# A minibinder against signal peptidase I

The target is signal peptidase I from Bacillaceae, possibly a single domain of it.

Target sequence: MQNNSDSVALITKVLKKYDEIDLPAEGTSMFPLIKKGDICTFRRCDPSEFQRGDIILFLTSEGRLVAHRLMHKKLTIDKCYFLFKGDTNLGFDEPIFEENIIGKLALVKRNQIKFSSANLVVHAWSRLIIWFPIISYWLRLYLNRKRKLQF

Starting binder: MSKLEAYLRAFRKLLREEKRIARDGDDPREERRLRRAFREWQRLVNEYPGEIRRGRSRRPWFGAIQ

Modelled complex:
């Protein structure tokens, strides 16, 4: 079994067993809410209670752990799937089915500061990034420019 | 030992304990070891967040989100 596969299975099992888990963030797709090195708290969750804008930890078809923003919930004949998007991404992720949902973001910790998912500023950001997709383009441009300057 | 090395060691120990329970079945001693390994790994994640940020250059932080 590959190391990434074992790591994901472990995280899924311990979250179900202990209800809450803190994971470090490596990506930039949820910038600026989540930055590299932030510690994110995910809680065991019930997908039937998800709301648009929630940040959900899920497993991709490639076996990666991803935490992105819920944009749409879709119902087919016998099952529900979800469309997620990173705040800096221009398009949706692959459809994610209920069995691949792992947890829901509750808290982001950075430099001794904590940002709750229930925070008013965090909620306002979720509304802006959902209703004005051009913000994702501006964020992508900023991150691309920053990467070139750092090369 | 560096903080990244301590993190990875704690994560691998947690993985070993979970695999043991999956193979051998569940009993109270194995469950206590699993919980202790989980709590130690979680302590390291939370105790050194800035060091995790500094240490992520070339080695994977197993259990990190993308």
């Amino acid at each position: 079994m590959q190391n990434n596969s074992d790591s994901v299975a472990l995280i899924t099992k311990v979250l179900k067993k202990y209800d809450e888990i803190d994971l470090p963030a490596e990506g930039t797709s949820m910038f600026p809410l989540i930055k590299k090195g932030d510690i994110c708290t995910f809680r065991r969750c019930d997908p039937s209670e998800f709301q648009r804008g929630d940040i959900i930890l899920f497993l991709t078809s490639e076996g990666r752990l991803v935490a992105h923003r819920l944009m749409h919930k879709k119902l087919t004949i016998d099952k529900c799937y979800f469309l997620f998007k990173g705040d800096t991404n221009l398009g949706f992720d692959e459809p994610i089915f209920e069995e691949n949902i792992i947890g829901k973001l509750a808290l982001v910790k950075r430099n001794q500061i904590k940002f709750s998912s229930a925070n008013l500023v965090v909620h306002a950001w979720s509304r802006l990034i959902i209703w004005f997709p051009i913000i994702s383009y501006w964020l992508r441009l900023y991150l691309n420019r920053k990467r070139k300057l750092q090369f | 030992m560096s903080k990244l090395e301590a993190y990875l060691r704690a994560f691998r120990k947690l993985l070993r304990e979970e695999k043991r329970i999956a193979r051998d079945g569940d009993d109270p001693r194995e469950e206590r070891r699993l919980r202790r390994a989980f709590r130690e790994w979680q302590r390291l994640v939370n105790e050194y967040p800035g060091e995790i940020r500094r240490g992520r250059s070339r080695r994977p932080w197993f259990g990190a989100i993308q």

Every structure and every effect on binding described here is computed, not measured.

## Helix 2 and the C-terminal loop

The first mutant is R53->A, in binder helix 2, where the arginine packs against target G37. The short version: likely no change in binding. Alanine only grazes target A25, K36 and G37, so the long side chain seems to add little. The starting design remains the current lead.

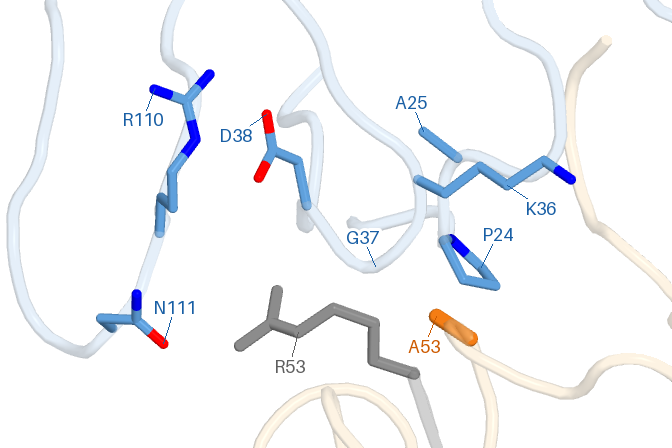
R53->A near target A25, K36 and G37, with the old side chain gray, the new one orange and target residues blue. Throughout, dashed lines are the polar contacts of just the one model drawn; the text follows the consensus of the predictions, so the two can differ.

R56->K/A64->V alters the binder's C-terminal loop. R56 forms a salt bridge with target E26 and hydrogen-bonds to the target A25 backbone, while A64 skims target P24 and E26. Predicted affinity holds level with the current lead, which stays. K56 has no lasting contact, but V64 packs against target P24 and E26, so a gain may offset a loss.

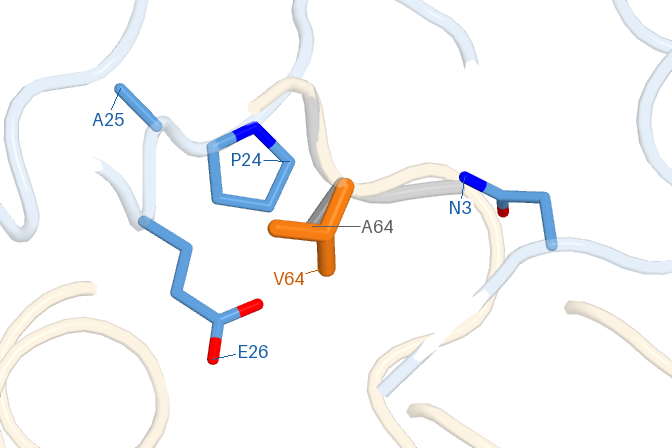
A64->V beside target P24, A25 and E26.

Q42->N/R53->E changes helix 2. Q42 lies against target I21 and D22 and hydrogen-bonds to the latter's backbone; R53 meets target G37. Compared with the current lead, this mutant produces far looser predicted binding and is dropped. No reliable pose emerges. The shorter asparagine may fail to reach the backbone, though the effects are not separated.

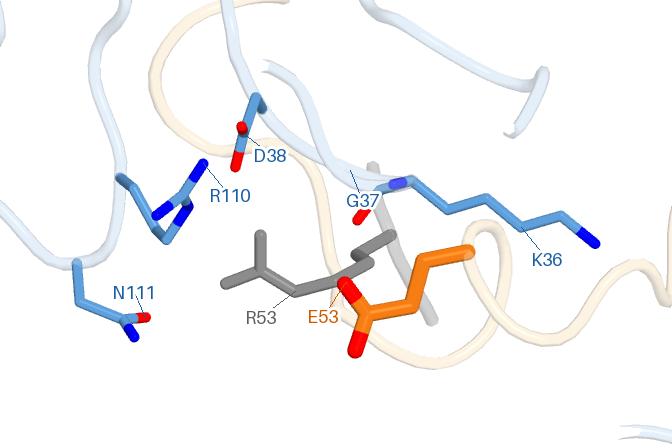
R53->E near target K36, G37 and D38.

In V45->W/I65->M, the helix 2 valine touches target D22 and I39. The loop isoleucine nestles among target L23, A25, C40 and F42, with backbone hydrogen bonds to target P24 and E26. The expectation is that the pair greatly weakens binding, and it is discarded. The binder's placement becomes uncertain. Tryptophan may be too bulky, or flexible methionine may fit the nonpolar patch poorly.

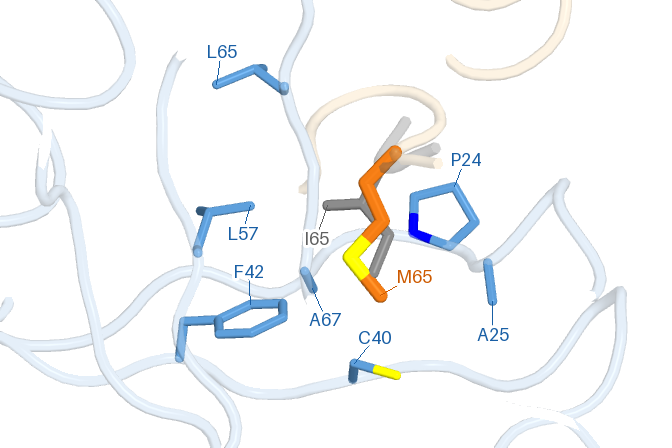
I65->M among target A25, C40, F42 and L57.

## Contacts with the target's N-terminal helix

E18->K/F62->R replaces a helix 1 glutamate that packs against target L10 and pairs with target K13, and a loop phenylalanine that brushes target S7. In short, binding is likely much worse, and the current lead stands. With no trustworthy pose, one can only infer that K18 repels target K13; R62 may also contribute.

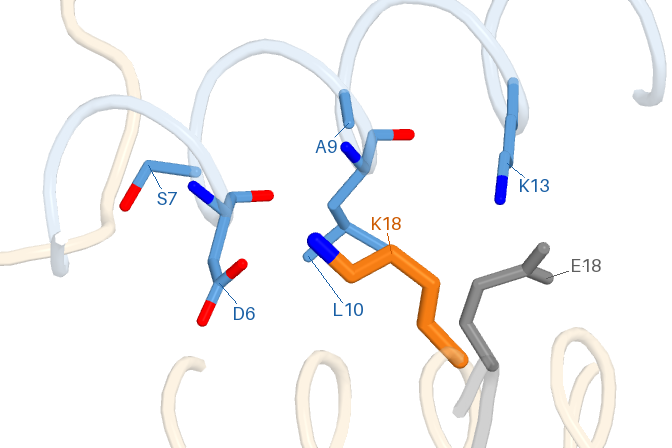
E18->K, overlaid on the earlier pose, near target L10 and K13.

F38->M/I65->Q substitutes the helix 2 ring resting on target V14, Y18 and I21, and the loop isoleucine in the target's L23 patch. Predicted affinity falls sharply relative to the current lead, so neither is kept. The complex is not modelled with confidence. Losing the broad aromatic face or putting an amide against nonpolar residues could each be responsible.

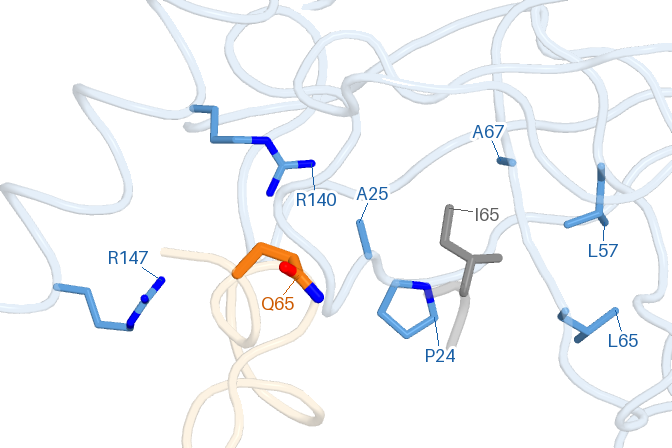
I65->Q, overlaid on the earlier pose, near target P24, A25 and L57.

E31->D/N46->A shortens two helix 2 residues: E31 forms a salt bridge with target K17, and N46 hydrogen-bonds to target D22 and K109. Against the current lead, the mutant gives far looser computed binding and is set aside. There is no dependable pose to inspect. Aspartate may be too short for the salt bridge, but it is not tested alone.

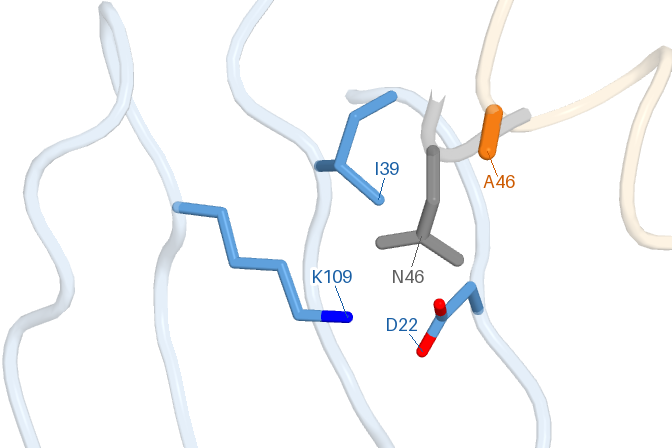
N46->A near target D22, I39 and K109.

## Loop positions 62 and 63

F62->P replaces the loop residue that brushes target S7. The prediction is that it strengthens binding, and this mutant becomes the current lead. Proline touches target S7 just as lightly, but binder Q66 gains a backbone hydrogen bond to target A67. Proline restricts backbone rotation and may hold the tail in a shape that pairs with the target strand.

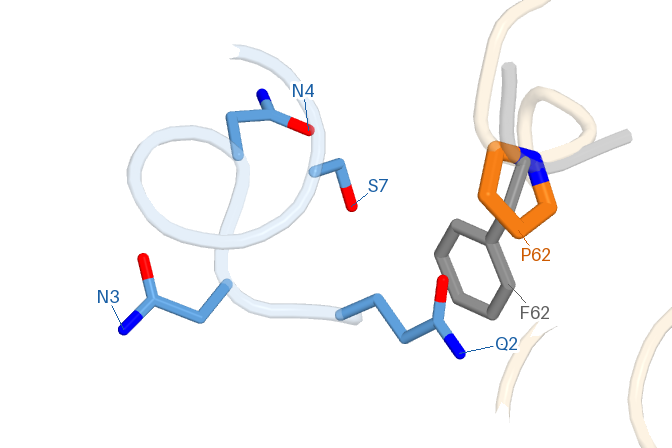
F62->P near target N3, N4 and S7.

P62->Q/G63->K changes that proline and the next residue, a glycine that skims target I11, L23, P24 and L65. The short version: likely worse binding, so P62 and G63 stay. Q62 hydrogen-bonds to the target L65 backbone, K63 grazes target E26, and binder R59 gains a salt bridge with target E26. However, binder I65 loses its backbone bonds to target P24 and E26 and its packing on target A25. Proline and glycine have unusual backbone preferences, so replacing them probably reshapes the tail.

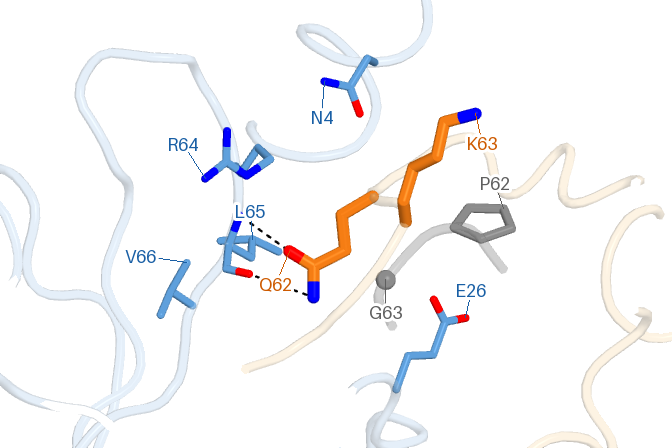
P62->Q/G63->K, with the old binder overlaid on the new pose, near target E26, L65 and V66.

## Along helices 1 and 2

A22->E adds a charge at a helix 1 position with no steady target contact. Modelled affinity is maintained, and the current lead is unchanged. E22 forms a salt bridge with target K13, and binder Q66 hydrogen-bonds to target E26. Binder E18 already pairs with that lysine, which may explain why another partner adds little.

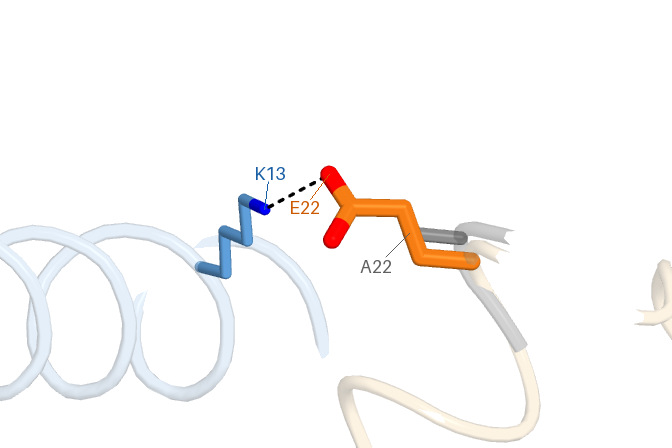
A22->E beside target K13.

E17->A/N46->K replaces a helix 1 glutamate with no lasting target contact and the helix 2 asparagine bonded to target D22 and K109. Compared with the current lead, it produces tighter predicted binding and takes over. Neither new residue holds a contact. Elsewhere, binder F11 gains packing on target I11, binder L14 on target V14, and binder Y48 replaces I52 against target P24. The helices may seat better, though neither substitution can claim the credit. N46's hydrogen bonds appear dispensable, which casts more suspicion on E31->D earlier.

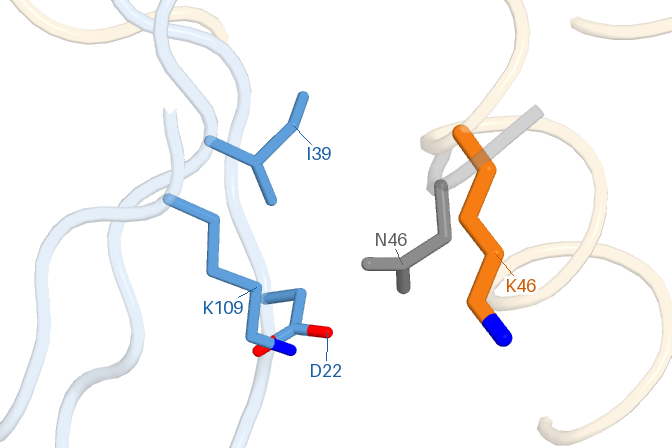
N46->K near target D22, I39 and K109.

F11->R/Q42->Y alters both helices. F11 covers target S7, L10 and I11, and Q42 still meets target I21 and D22. The pair is expected to weaken binding severely and is not adopted. No convincing pose results. A charged arginine may suit the largely nonpolar helix face badly, or tyrosine may be unable to replace glutamine's backbone bond.

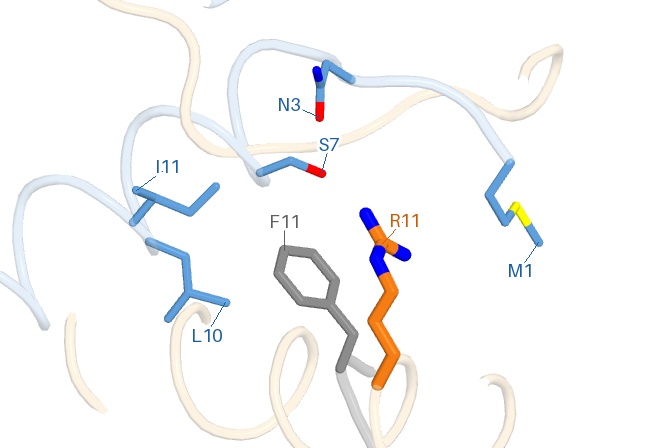
F11->R, overlaid on the earlier pose, near target S7, L10 and I11.

K3->L/P49->A changes a helix 1 lysine without target contacts and a helix 2 proline lying against target G37 and I39. In brief, binding is likely better, and this is now the current lead. L3 makes no contact, and A49 keeps target I39. Binder V45 moves from target D22 to P24, binder K46 reaches target I39, and binder Y48 hydrogen-bonds to target E26. Binder F11 and Q42 lose packing on target I11 and I21, respectively. Removing a proline may make helix 2 more regular, though L3 could also contribute.

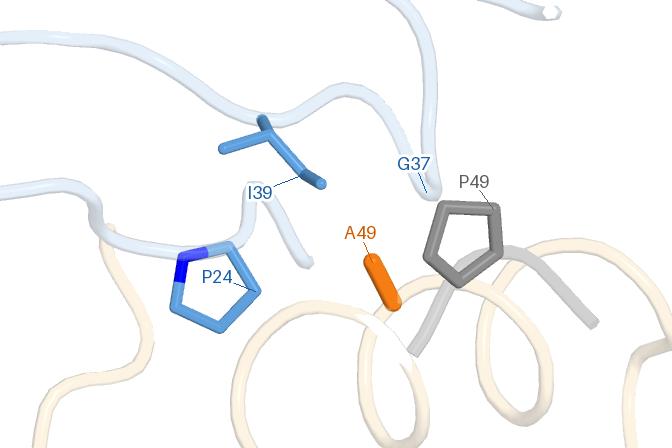
P49->A near target P24, G37 and I39.

## The rim and the nonpolar patches

D26->S/R53->E involves two glancing contacts: D26, between the binder helices, with target K17, and R53 with target K36, G37 and N111. Predicted affinity matches that of the current lead, which is retained. S26 has no steady contact, and E53 grazes the same residues as arginine. This tolerance points to Q42->N in the earlier pairing, although the background differs.

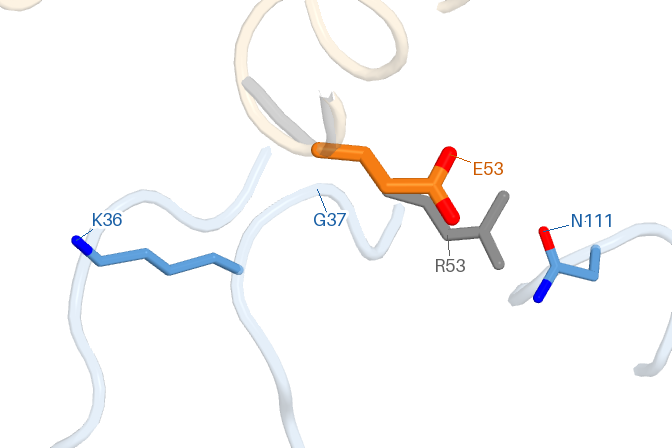
R53->E near target K36, G37 and N111.

L4->E/I65->R replaces a helix 1 leucine with no lasting contact and the tail isoleucine, whose patch now includes target L57. Relative to the current lead, the mutant yields looser modelled binding and is not kept. Neither new residue holds a contact, the pose shifts, and binder V45 leaves target L23 and P24. Burying arginine's charge is costly, which plausibly dislodges the tail.

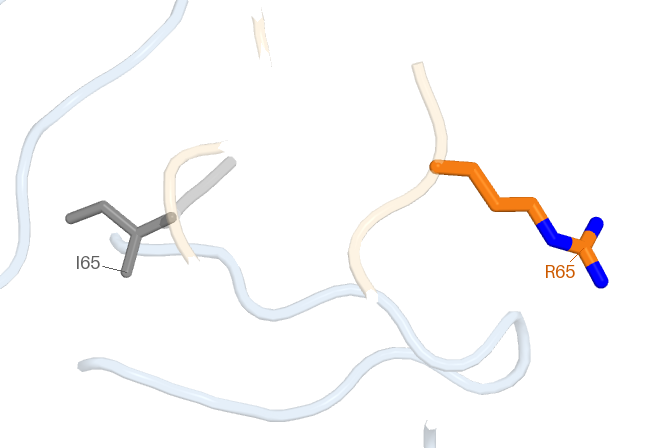
I65->R, with the old binder overlaid on the new pose and no target residue close enough to draw.

F11->H/K46->I changes the helix 1 ring on target S7 and L10 and the helix 2 lysine on target I39. The forecast is that binding is unchanged, so the current lead stays. H11 preserves the packing and adds a hydrogen bond to target S7, I46 keeps target I39, and binder L14 loses target V14. Unlike arginine, histidine offers a compact ring, which may be enough here.

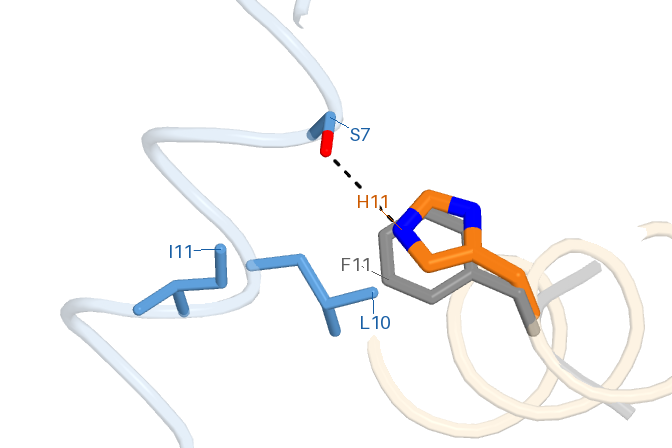
F11->H beside target S7, L10 and I11.

## The whole interface

The best design carries K3->L/E17->A/N46->K/P49->A/F62->P. It has a confidently modelled interface and is predicted to bind far better than the start.

Final binder: MSLLEAYLRAFRKLLRAEKRIARDGDDPREERRLRRAFREWQRLVKEYAGEIRRGRSRRPWPGAIQ

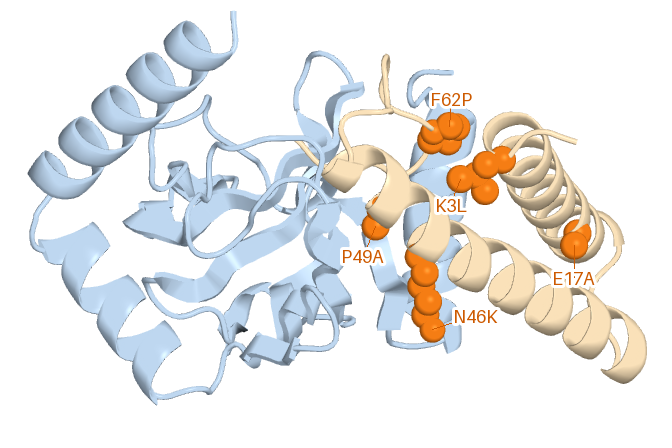
The final complex, with the target pale blue, the binder pale orange and side chains that differ from the start as orange spheres.

The predictions favor nonpolar coverage of the target's N-terminal helix: binder F11, L14 and L15 around target L10, and binder F38 on target V14, Y18 and I21. Histidine also appears acceptable at binder position 11. Complementary charges flank this patch, with binder E18, K19 and E31 meeting target K13, D6 and K17.

Along the target strand, they favor binder W41 and V45 on target I21, L23 and P24, glutamine at 42 for the target D22 backbone, and alanine at 49 against target I39. In the tail, they favor P62, G63 and I65, with the isoleucine against target L23, A25, C40, F42 and L57 and the backbone bonded to the target's.

Binder positions 22 and 53 look permissive, and extra salt bridges alone bring no clear predicted gain. The changes to avoid are replacing I65 or the P62–G63 pair, reversing the charge at 18, shortening E31 or Q42, putting arginine at 11 or bulk at 42 or 45, and losing the ring at 38. Each warning rests on paired substitutions, so individual blame remains an inference.